Designing a nanobody against a core-binding domain

A glutamate sits on a helix among an arginine, an isoleucine and a tyrosine, placing a negative charge beside a surface suited to nonpolar packing. It marks the site studied here, on a core-binding (CB) domain-containing protein from Bacillota.

Target sequence, possibly a single domain: MENPEQILIRMKEDILLRGLSKSTLESYPSKARIFSEYYKRPKKQLNEQDIRNFLCYLINEKKVAPATANNYSAAIRFLFAVRTYPTKAKNNPYPIPPG

Starting nanobody: QVQLVESGGGLVQAGDSLRLSCAASGRSISLYDMAWFRQAPGKEREFVAAIIAVDDRTYYADSVRGRFTISKDNAKNTVNLRMNSLKSEDTAIYYCAARDFPGRGDPRRPESYDYWGQGTQVTVSS

Predicted structure:
């Protein structure tokens, strides 16, 4: 079972190694933490539909602005890239696109 | 599962500013809707301000809007209440409160909050 805080530590490290902004360093981990708490009982494989369901929850139930939902989408996709393909590794075939 | 400790209360003069802080321990504050409530002697606890976990939107009681500012500091794991232009009517015990994500119900109601600090006294003399 993955430890959510260990994943967030790797995410922060990857943000720093890629030279991303301080704004990203503060924003992405907190949004990833909220997404992970939404799926509090960890599912062994979260997929694209799980991301869509969470974003729909944010839009329809929590009534967040579209820009906020887009920021969550970006943070969550970065989280999945870190979980699947750590950047310190040699072969990262699915890099996160530049901002 | 989160513990909250308020600080920063005291005796001040009307018109002064004061900053309350609420230190959270146990879990990251980013997961919680956070609020400040207050209770004056002989009165019921009343809502002061809230900040919502998912997007940091804020709510204020009409009596404090424009004078008080709620904010949180994720690095220090604190929620703060900056109180400007204090009035004698602001005299109360101020309580920090938190509720788990996903928060349900009106964030201005004390019944929607699960975790409470012990309170800090603010006294405003005229």
């Amino acid at each position: 079972m993955e430890n959510p805080e260990q994943i967030l530590i790797r995410m922060k490290e990857d943000i720093l190694l890629r030279g991303l902004s301080k704004s990203t360093l503060e924003s992405y981990p907190s949004k990833a933490r909220i997404f992970s708490e939404y799926y509090k009982r960890p599912k062994k494989q979260l997929n694209e539909q799980d991301i869509r369901n969470f974003l729909c929850y944010l839009i329809n139930e929590k009534k967040v602005a579209p820009a906020t939902a887009n920021n969550y989408s970006a943070a969550i996709r970065f989280l999945f890239a870190v979980r699947t393909y750590p950047t310190k590794a040699k072969n990262n075939p699915y890099p996160i696109p530049p901002g | 599962q989160v513990q909250l400790v308020e600080s920063g209360g005291g005796l001040v003069q009307a018109g002064d500013s004061l900053r309350l802080s609420c230190a959270a321990s146990g879990r990251s504050i980013s997961l919680y809707d956070m609020a400040w409530f207050r209770q004056a002697p002989g009165k019921e606890r009343e809502f002061v301000a809230a900040i919502i976990a998912v997007d940091d939107r804020t709510y204020y009681a009409d009596s404090v809007r424009g004078r008080f500012t709620i904010s949180k500091d994720n690095a220090k794991n604190t929620v703060n209440l900056r109180m400007n232009s204090l009035k004698s009517e602001d005299t109360a015990i101020y309580y920090c409160a938190a509720r788990d994500f996903p928060g349900r119900g009106d964030p201005r109601r004390p019944e929607s909050y699960d975790y409470w600090g012990q309170g800090t006294q603010v006294t405003v003399s005229s």

All structures and outcomes here are computed predictions, and none has been confirmed by experiment. Numbering is sequential along each chain and follows no antibody scheme.

At the start, the binder's CDR1 loop meets target Arg33, Ile34 and Glu37, while CDR2 meets target Leu58, Lys62, Val64 and Tyr72. CDR3 spans both patches. Each step edits the incumbent, the best design so far.

Q: What happens when binder Phe101, in CDR3, goes to Ile?

A: The edit is predicted to be beneficial and enters the incumbent. The branched side chain keeps the ring's packing against target Ile34, Glu37 and Tyr38, but not Tyr57. Binder Asp33 gains a salt bridge to target Lys62, and binder Arg57 a hydrogen bond to the target's Lys63 backbone. These may outweigh the contacts that CDR1 loses with target Arg33 and the new approach of binder Asp100 to like-charged Glu37.

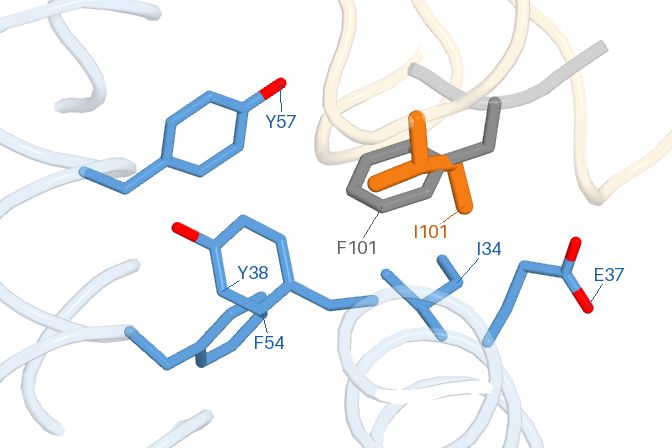
Phe101 to Ile, with the old side chain gray, the new one orange, and target Ile34, Glu37, Tyr38, Phe54 and Tyr57 blue. Dashes in these pictures mark polar contacts in a single prediction; the text counts only contacts that most of the models share.

Q: How does binder Ser28 to His, in CDR1, fare?

A: Predicted affinity is lower. Neither side chain holds a lasting contact with the target, so the contacts leave this unexplained.

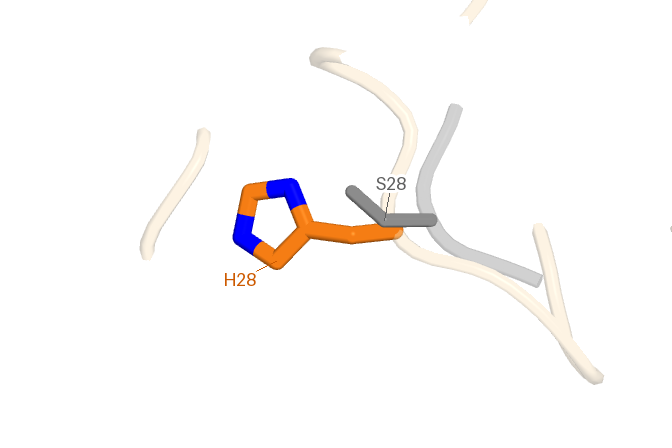
Ser28 to His, with no target residue near enough to draw.

Q: What about binder Ser30 to Asn, in the same loop?

A: It is predicted to diminish binding. Both residues only graze target Ile34, and binder Asp100 moves away from target Glu37, so no cause is evident.

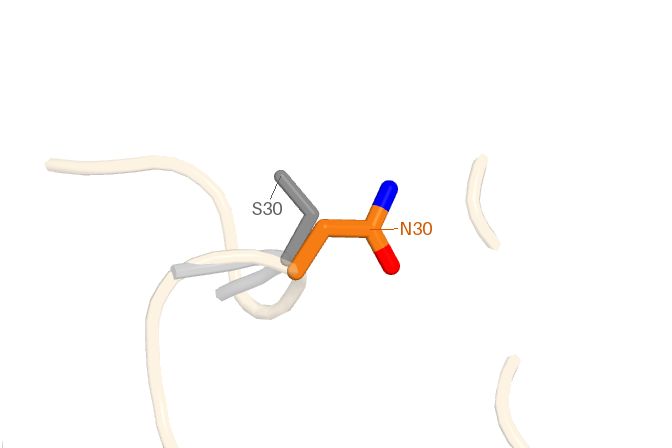
Binder Ser30 to Asn, with no target residue in drawing range.

Q: What follows from binder Leu31 to Tyr, also in CDR1?

A: Predicted affinity is far lower. Tyrosine keeps leucine's packing against target Arg33 and Glu37 and adds a hydrogen bond to that arginine, but binder Ile101 loses touch with Glu37. The ring may be too bulky here, whatever bond it adds.

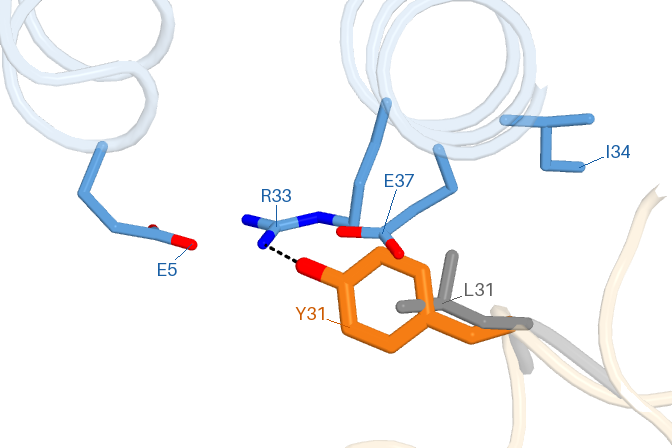
Leu31 to Tyr beside target Arg33, Ile34 and Glu37.

Q: What does binder Pro102 to Phe do in CDR3?

A: It is predicted to be strongly deleterious. Proline rests against target Tyr38, while phenylalanine also reaches Ile34, Glu37 and Tyr57. However, Glu37 loses its salt bridge with binder Arg27 and its packing with binder Ile101, suggesting that the ring gains contacts at its neighbours' expense.

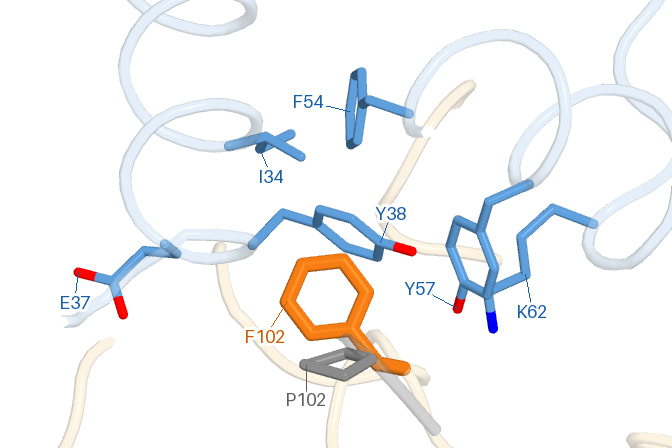
Pro102 to Phe among target Ile34, Glu37, Tyr38 and Tyr57.

Q: Suppose the binder's CDR3 takes Ile101 to Val, Gly103 to Ala and Gly105 to Arg together?

A: Predicted affinity is much lower. Beforehand, Ile101 lies against the target's Glu37 helix, Gly103 bonds through its backbone to target Lys62, and Gly105 has no stable partner. The edited binder cannot be placed reliably, and no single edit can be blamed.

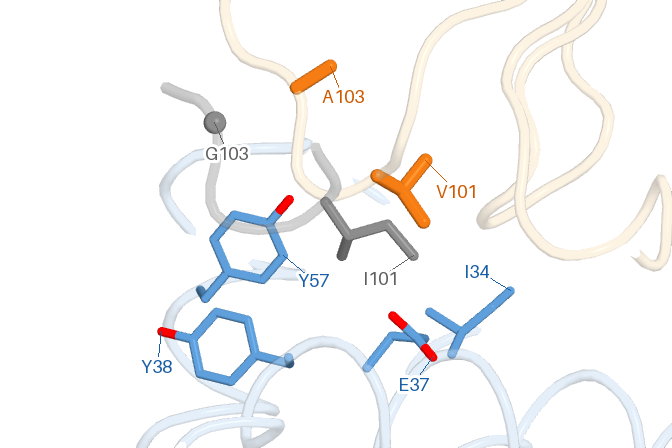
Ile101 to Val and Gly103 to Ala near target Ile34, Glu37, Tyr38 and Tyr57.

Q: How does binder Leu31 to Phe turn out?

A: It is predicted to diminish binding sharply. Leucine's fit against target Arg33 and Glu37 gives way to an uncertain placement. Phenylalanine lacks tyrosine's hydroxyl, which points to the ring as their shared problem.

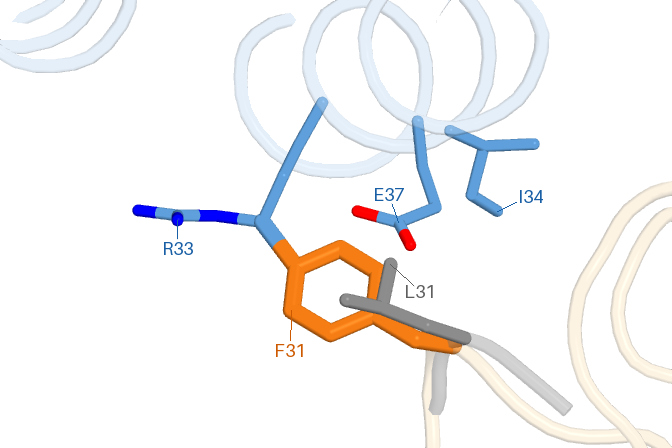
Leu31 to Phe with target Arg33, Ile34 and Glu37.

Q: What is the effect of binder Val54 to Ile, in CDR2?

A: The edit is predicted to be deleterious. Packing against target Leu58 and a backbone hydrogen bond to target Tyr72 survive, but contact with target Lys62 goes. That lysine also loses its salt bridge with binder Asp33, and binder Arg57 releases the target's Lys63 backbone. The extra carbon may disturb a close fit.

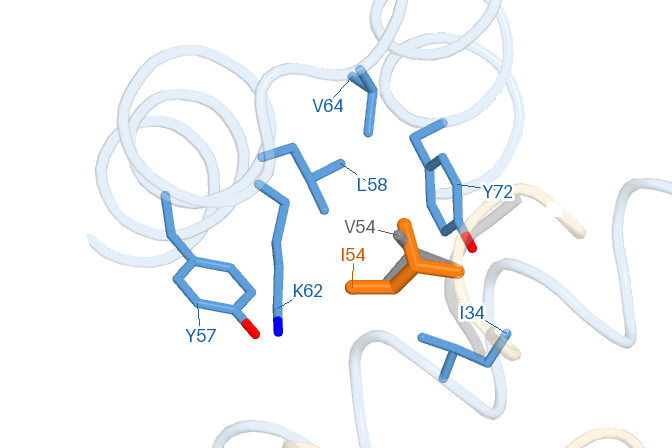
Val54 to Ile near target Leu58, Lys62, Val64 and Tyr72.

Q: What comes of combining binder Arg27 to Phe in CDR1 with Ile101 to Asn and Pro102 to Lys?

A: The step is predicted to be neutral, so the incumbent stays. Phe27 gives up the salt bridge to target Glu37. Asn101 and Lys102 hydrogen-bond to the target backbone at Ile34 and Tyr38, respectively, and both lean on Tyr38. Gains and losses may cancel.

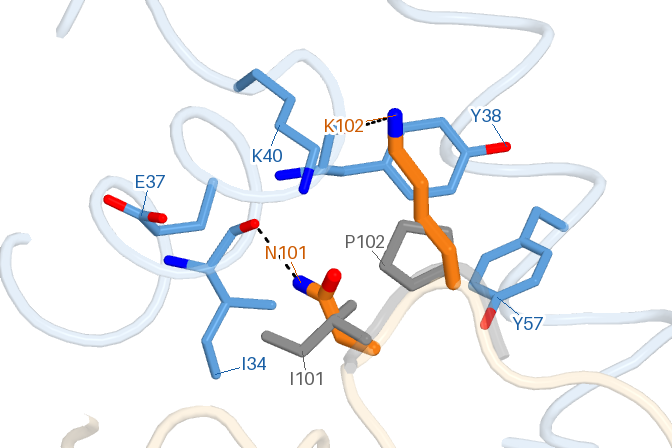
Ile101 to Asn and Pro102 to Lys with target Ile34, Glu37, Tyr38, Lys40 and Tyr57.

Q: And binder Asp33 to Glu, Val54 to Ile and Gly103 to Thr, one edit in each loop?

A: Predicted affinity is lower. Glu33 keeps the salt bridge to target Lys62, Ile54 shifts its packing from that lysine to target Tyr72, and Thr103 hydrogen-bonds to target Tyr57 and Lys62. Ile54 is a suspect, given its result alone, but the other edits may contribute.

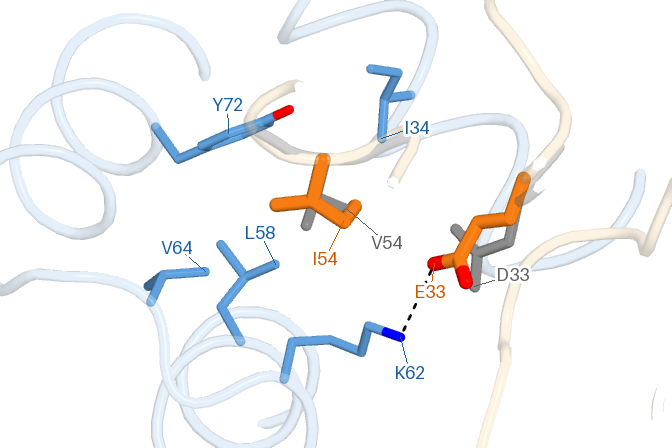
Val54 to Ile and Asp33 to Glu near target Leu58, Lys62, Val64 and Tyr72.

Q: Where does binder Leu31 to Trp lead?

A: It is predicted to be highly deleterious. No dependable arrangement replaces leucine's packing against target Arg33 and Glu37. Tyr, Phe and Trp together suggest that this spot has little room for an aromatic ring.

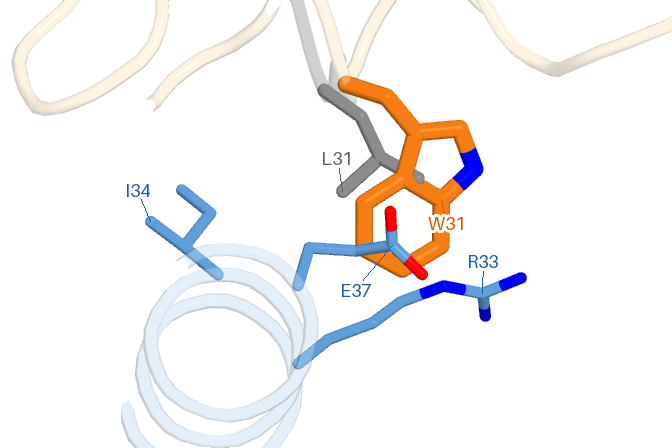
Leu31 to Trp beside target Arg33, Ile34 and Glu37.

Q: What if binder Arg104, in CDR3, goes to Gln?

A: Predicted affinity is far lower. Arginine forms a salt bridge with target Glu61, which uncharged glutamine cannot do. That pairing may matter in this incumbent, though the new complex is too uncertain to confirm it.

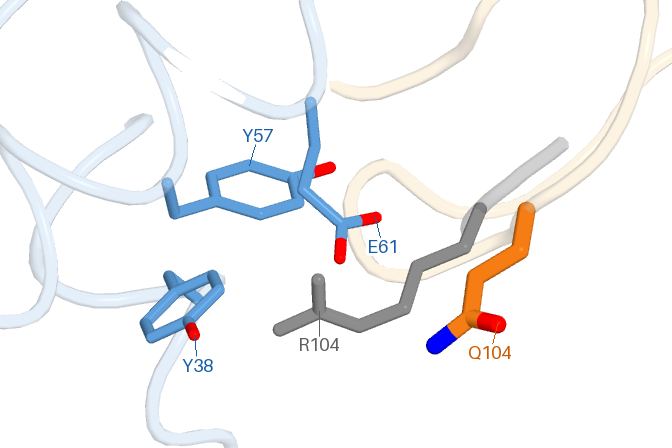
Arg104 to Gln with target Tyr38, Tyr57 and Glu61.

Q: How does the binder respond to Gly103 to Leu?

A: The edit is predicted to diminish binding greatly. Glycine's backbone bonds to target Lys62, whereas the leucine variant finds no convincing position. Every step replacing this glycine fares worse, perhaps because the loop relies on its small size or flexibility.

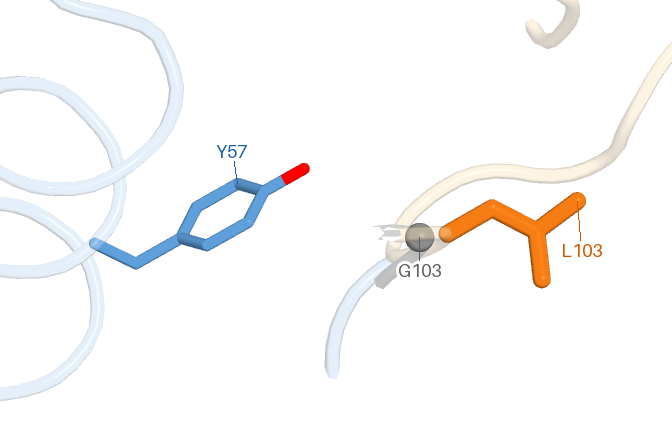
Gly103 to Leu near target Tyr57.

Q: What does binder Pro102 to Ile bring?

A: Predicted affinity is lower. Isoleucine touches target Tyr38 as proline does, and the backbone of binder Ile101 gains a hydrogen bond to target Lys62. These contacts do not account for the decline.

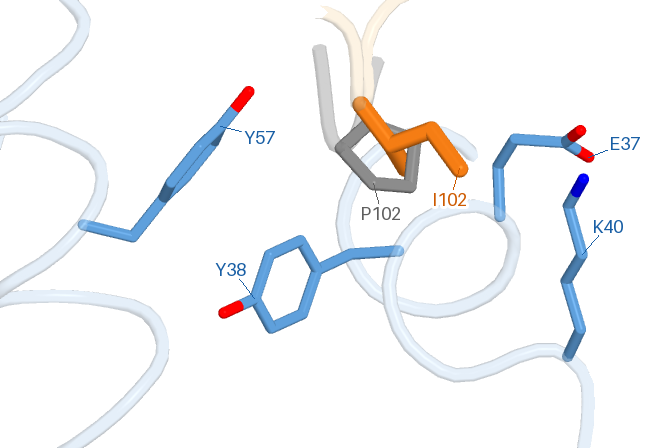
Pro102 to Ile with target Glu37, Tyr38, Lys40 and Tyr57.

Q: What does binder Pro102 to Arg bring?

A: It is predicted to boost binding and joins Ile101 in the incumbent. Arginine keeps the contact with target Tyr38, adds hydrogen bonds to the target's Glu37 backbone and Tyr57, and lies against target Lys40 despite their like charges. A long side chain tipped with hydrogen-bond donors seems to suit this position better than the nonpolar ones.

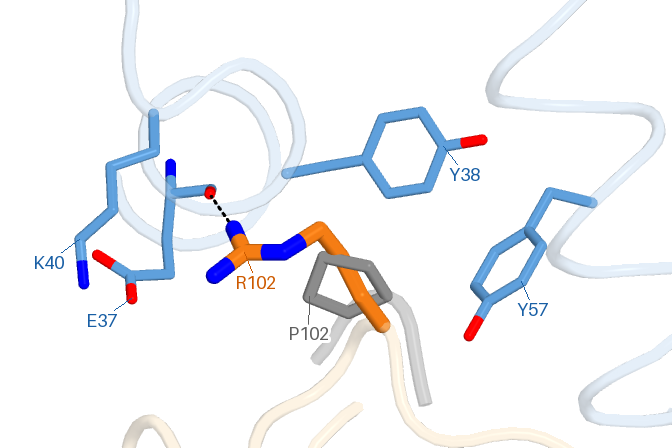
Pro102 to Arg with target Glu37, Tyr38, Lys40 and Tyr57.

Q: How does binder Ser30 to Asn fare on this incumbent?

A: Here it is predicted to be neutral and is not kept. Either residue again just brushes target Ile34. The contrast with its earlier result suggests that an edit's effect depends on the surrounding sequence.

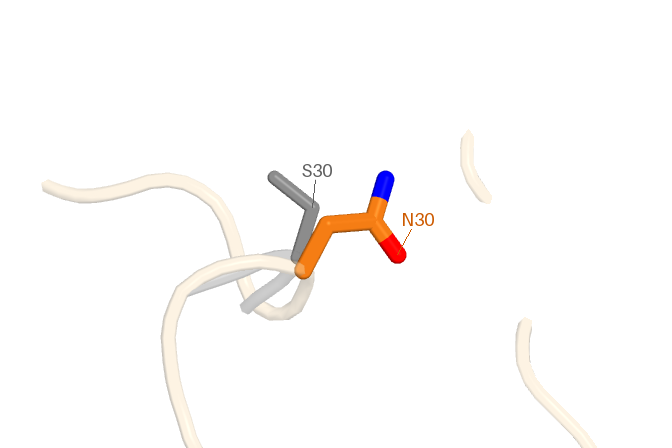
Binder Ser30 to Asn, with no target residue close enough to show.

Q: What happens with binder Ser30 to Asn, Ile101 to Tyr and Arg104 to Ser together?

A: Predicted affinity is higher, and all three edits enter the incumbent. Asn30 now hydrogen-bonds to target Arg33 and to the backbone of the target's own Ser30. Tyr101 keeps the packing against target Ile34 and Glu37 and bonds to the target backbone at Ile34 and Tyr38, which isoleucine's side chain cannot do.

Charge pairings also shift. Ser104 lets go of target Glu61 and binder Asp33 loses its bridge to target Lys62, while binder Arg102 leaves target Tyr38 and Tyr57 and gains a salt bridge with Glu37. The new polar contacts plausibly outweigh the losses, but no edit can be credited alone.

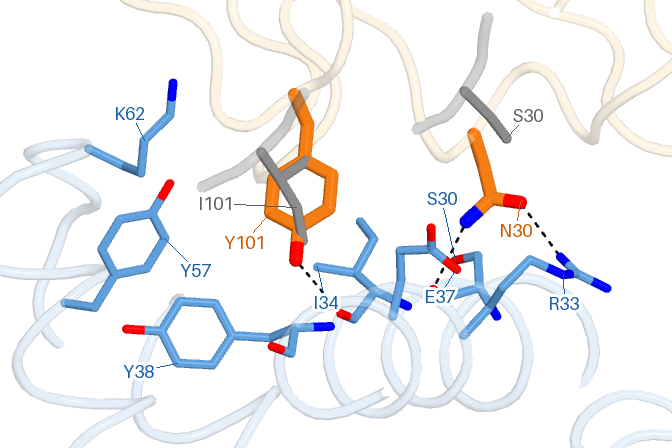
Binder Ile101 to Tyr and Ser30 to Asn with target Ser30, Arg33, Ile34, Glu37 and Tyr38.

Q: What is the result of binder Arg102 to Ser?

A: It is predicted to be deleterious. The salt bridge and hydrogen bond to target Glu37 vanish, and serine only skims target Tyr57 and Lys62. Binder Tyr101 also loses its bond to the target's Ile34 backbone. Serine probably lacks the reach and charge this position uses.

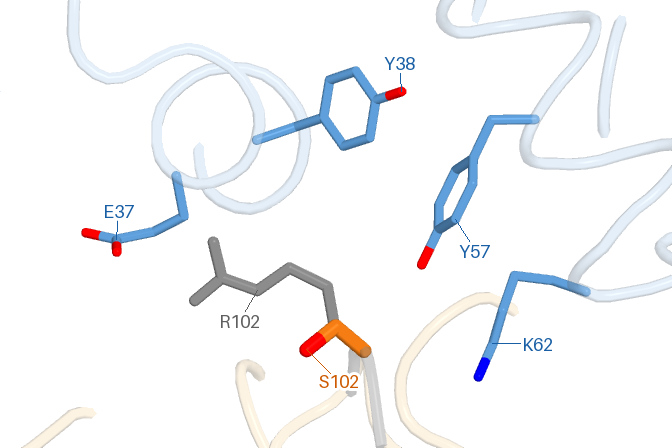
Arg102 to Ser near target Glu37, Tyr38, Tyr57 and Lys62.

Q: What about binder Val54 to Pro, Arg57 to Lys and Arg102 to Tyr?

A: Predicted affinity is much lower. The edits replace residues that engage target Leu58, Lys62, Val64 and Tyr72 from CDR2 and target Glu37 from CDR3. Proline constrains the backbone and tyrosine cannot form a salt bridge, but without a trustworthy structure the cause stays open.

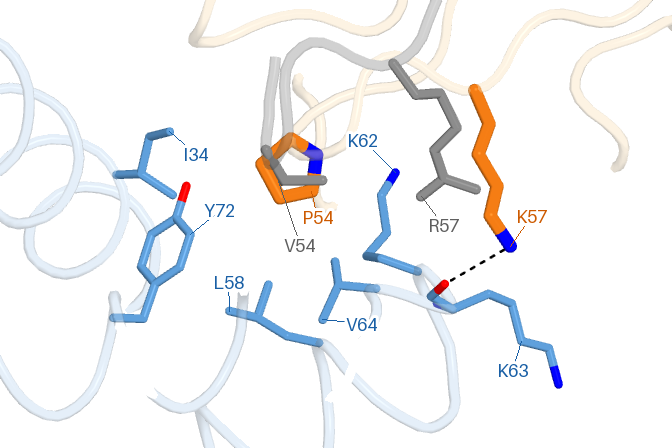
Val54 to Pro and Arg57 to Lys near target Leu58, Lys62, Lys63, Val64 and Tyr72.

The best design overall carries Ser30 to Asn, Phe101 to Tyr, Pro102 to Arg and Arg104 to Ser. Its predicted affinity is far higher than the starting nanobody's, and its interface is modelled with confidence.

Final sequence: QVQLVESGGGLVQAGDSLRLSCAASGRSINLYDMAWFRQAPGKEREFVAAIIAVDDRTYYADSVRGRFTISKDNAKNTVNLRMNSLKSEDTAIYYCAARDYRGSGDPRRPESYDYWGQGTQVTVSS

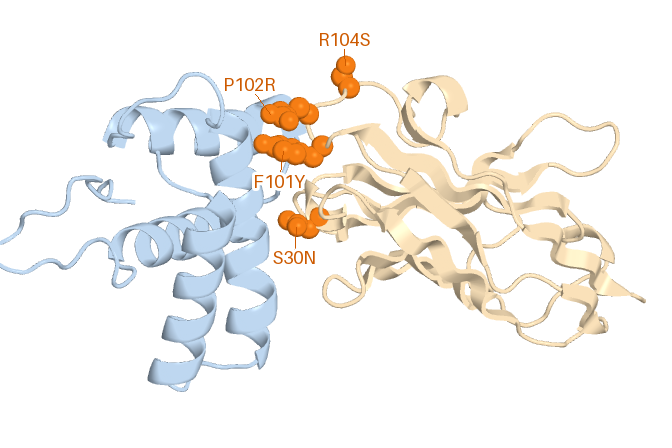
The whole final complex, with the target pale blue, the binder pale orange and the side chains that differ from the start as orange spheres.

The predictions favor a binder that combines packing with polar contacts around target Glu37. Binder Arg27 and Arg102 pair with its charge, while Leu31 supplies an aliphatic side chain alongside. Binder Tyr101 and Asn30 hydrogen-bond to the helix backbone, though their benefit is seen only jointly with Ser104. On the other patch, the predictions favor compact binder Val54 against target Leu58, Lys62 and Val64, and the best design retains binder Arg57 bonded to the Lys62 backbone.

They disfavor aromatic rings at binder position 31, isoleucine at 54, Phe, Ile or Ser at 102, and replacing Gly103. Binder position 104 calls for care: glutamine alone is predicted to be very costly, yet serine is accepted in a design that also carries Asn30, Tyr101 and Arg102.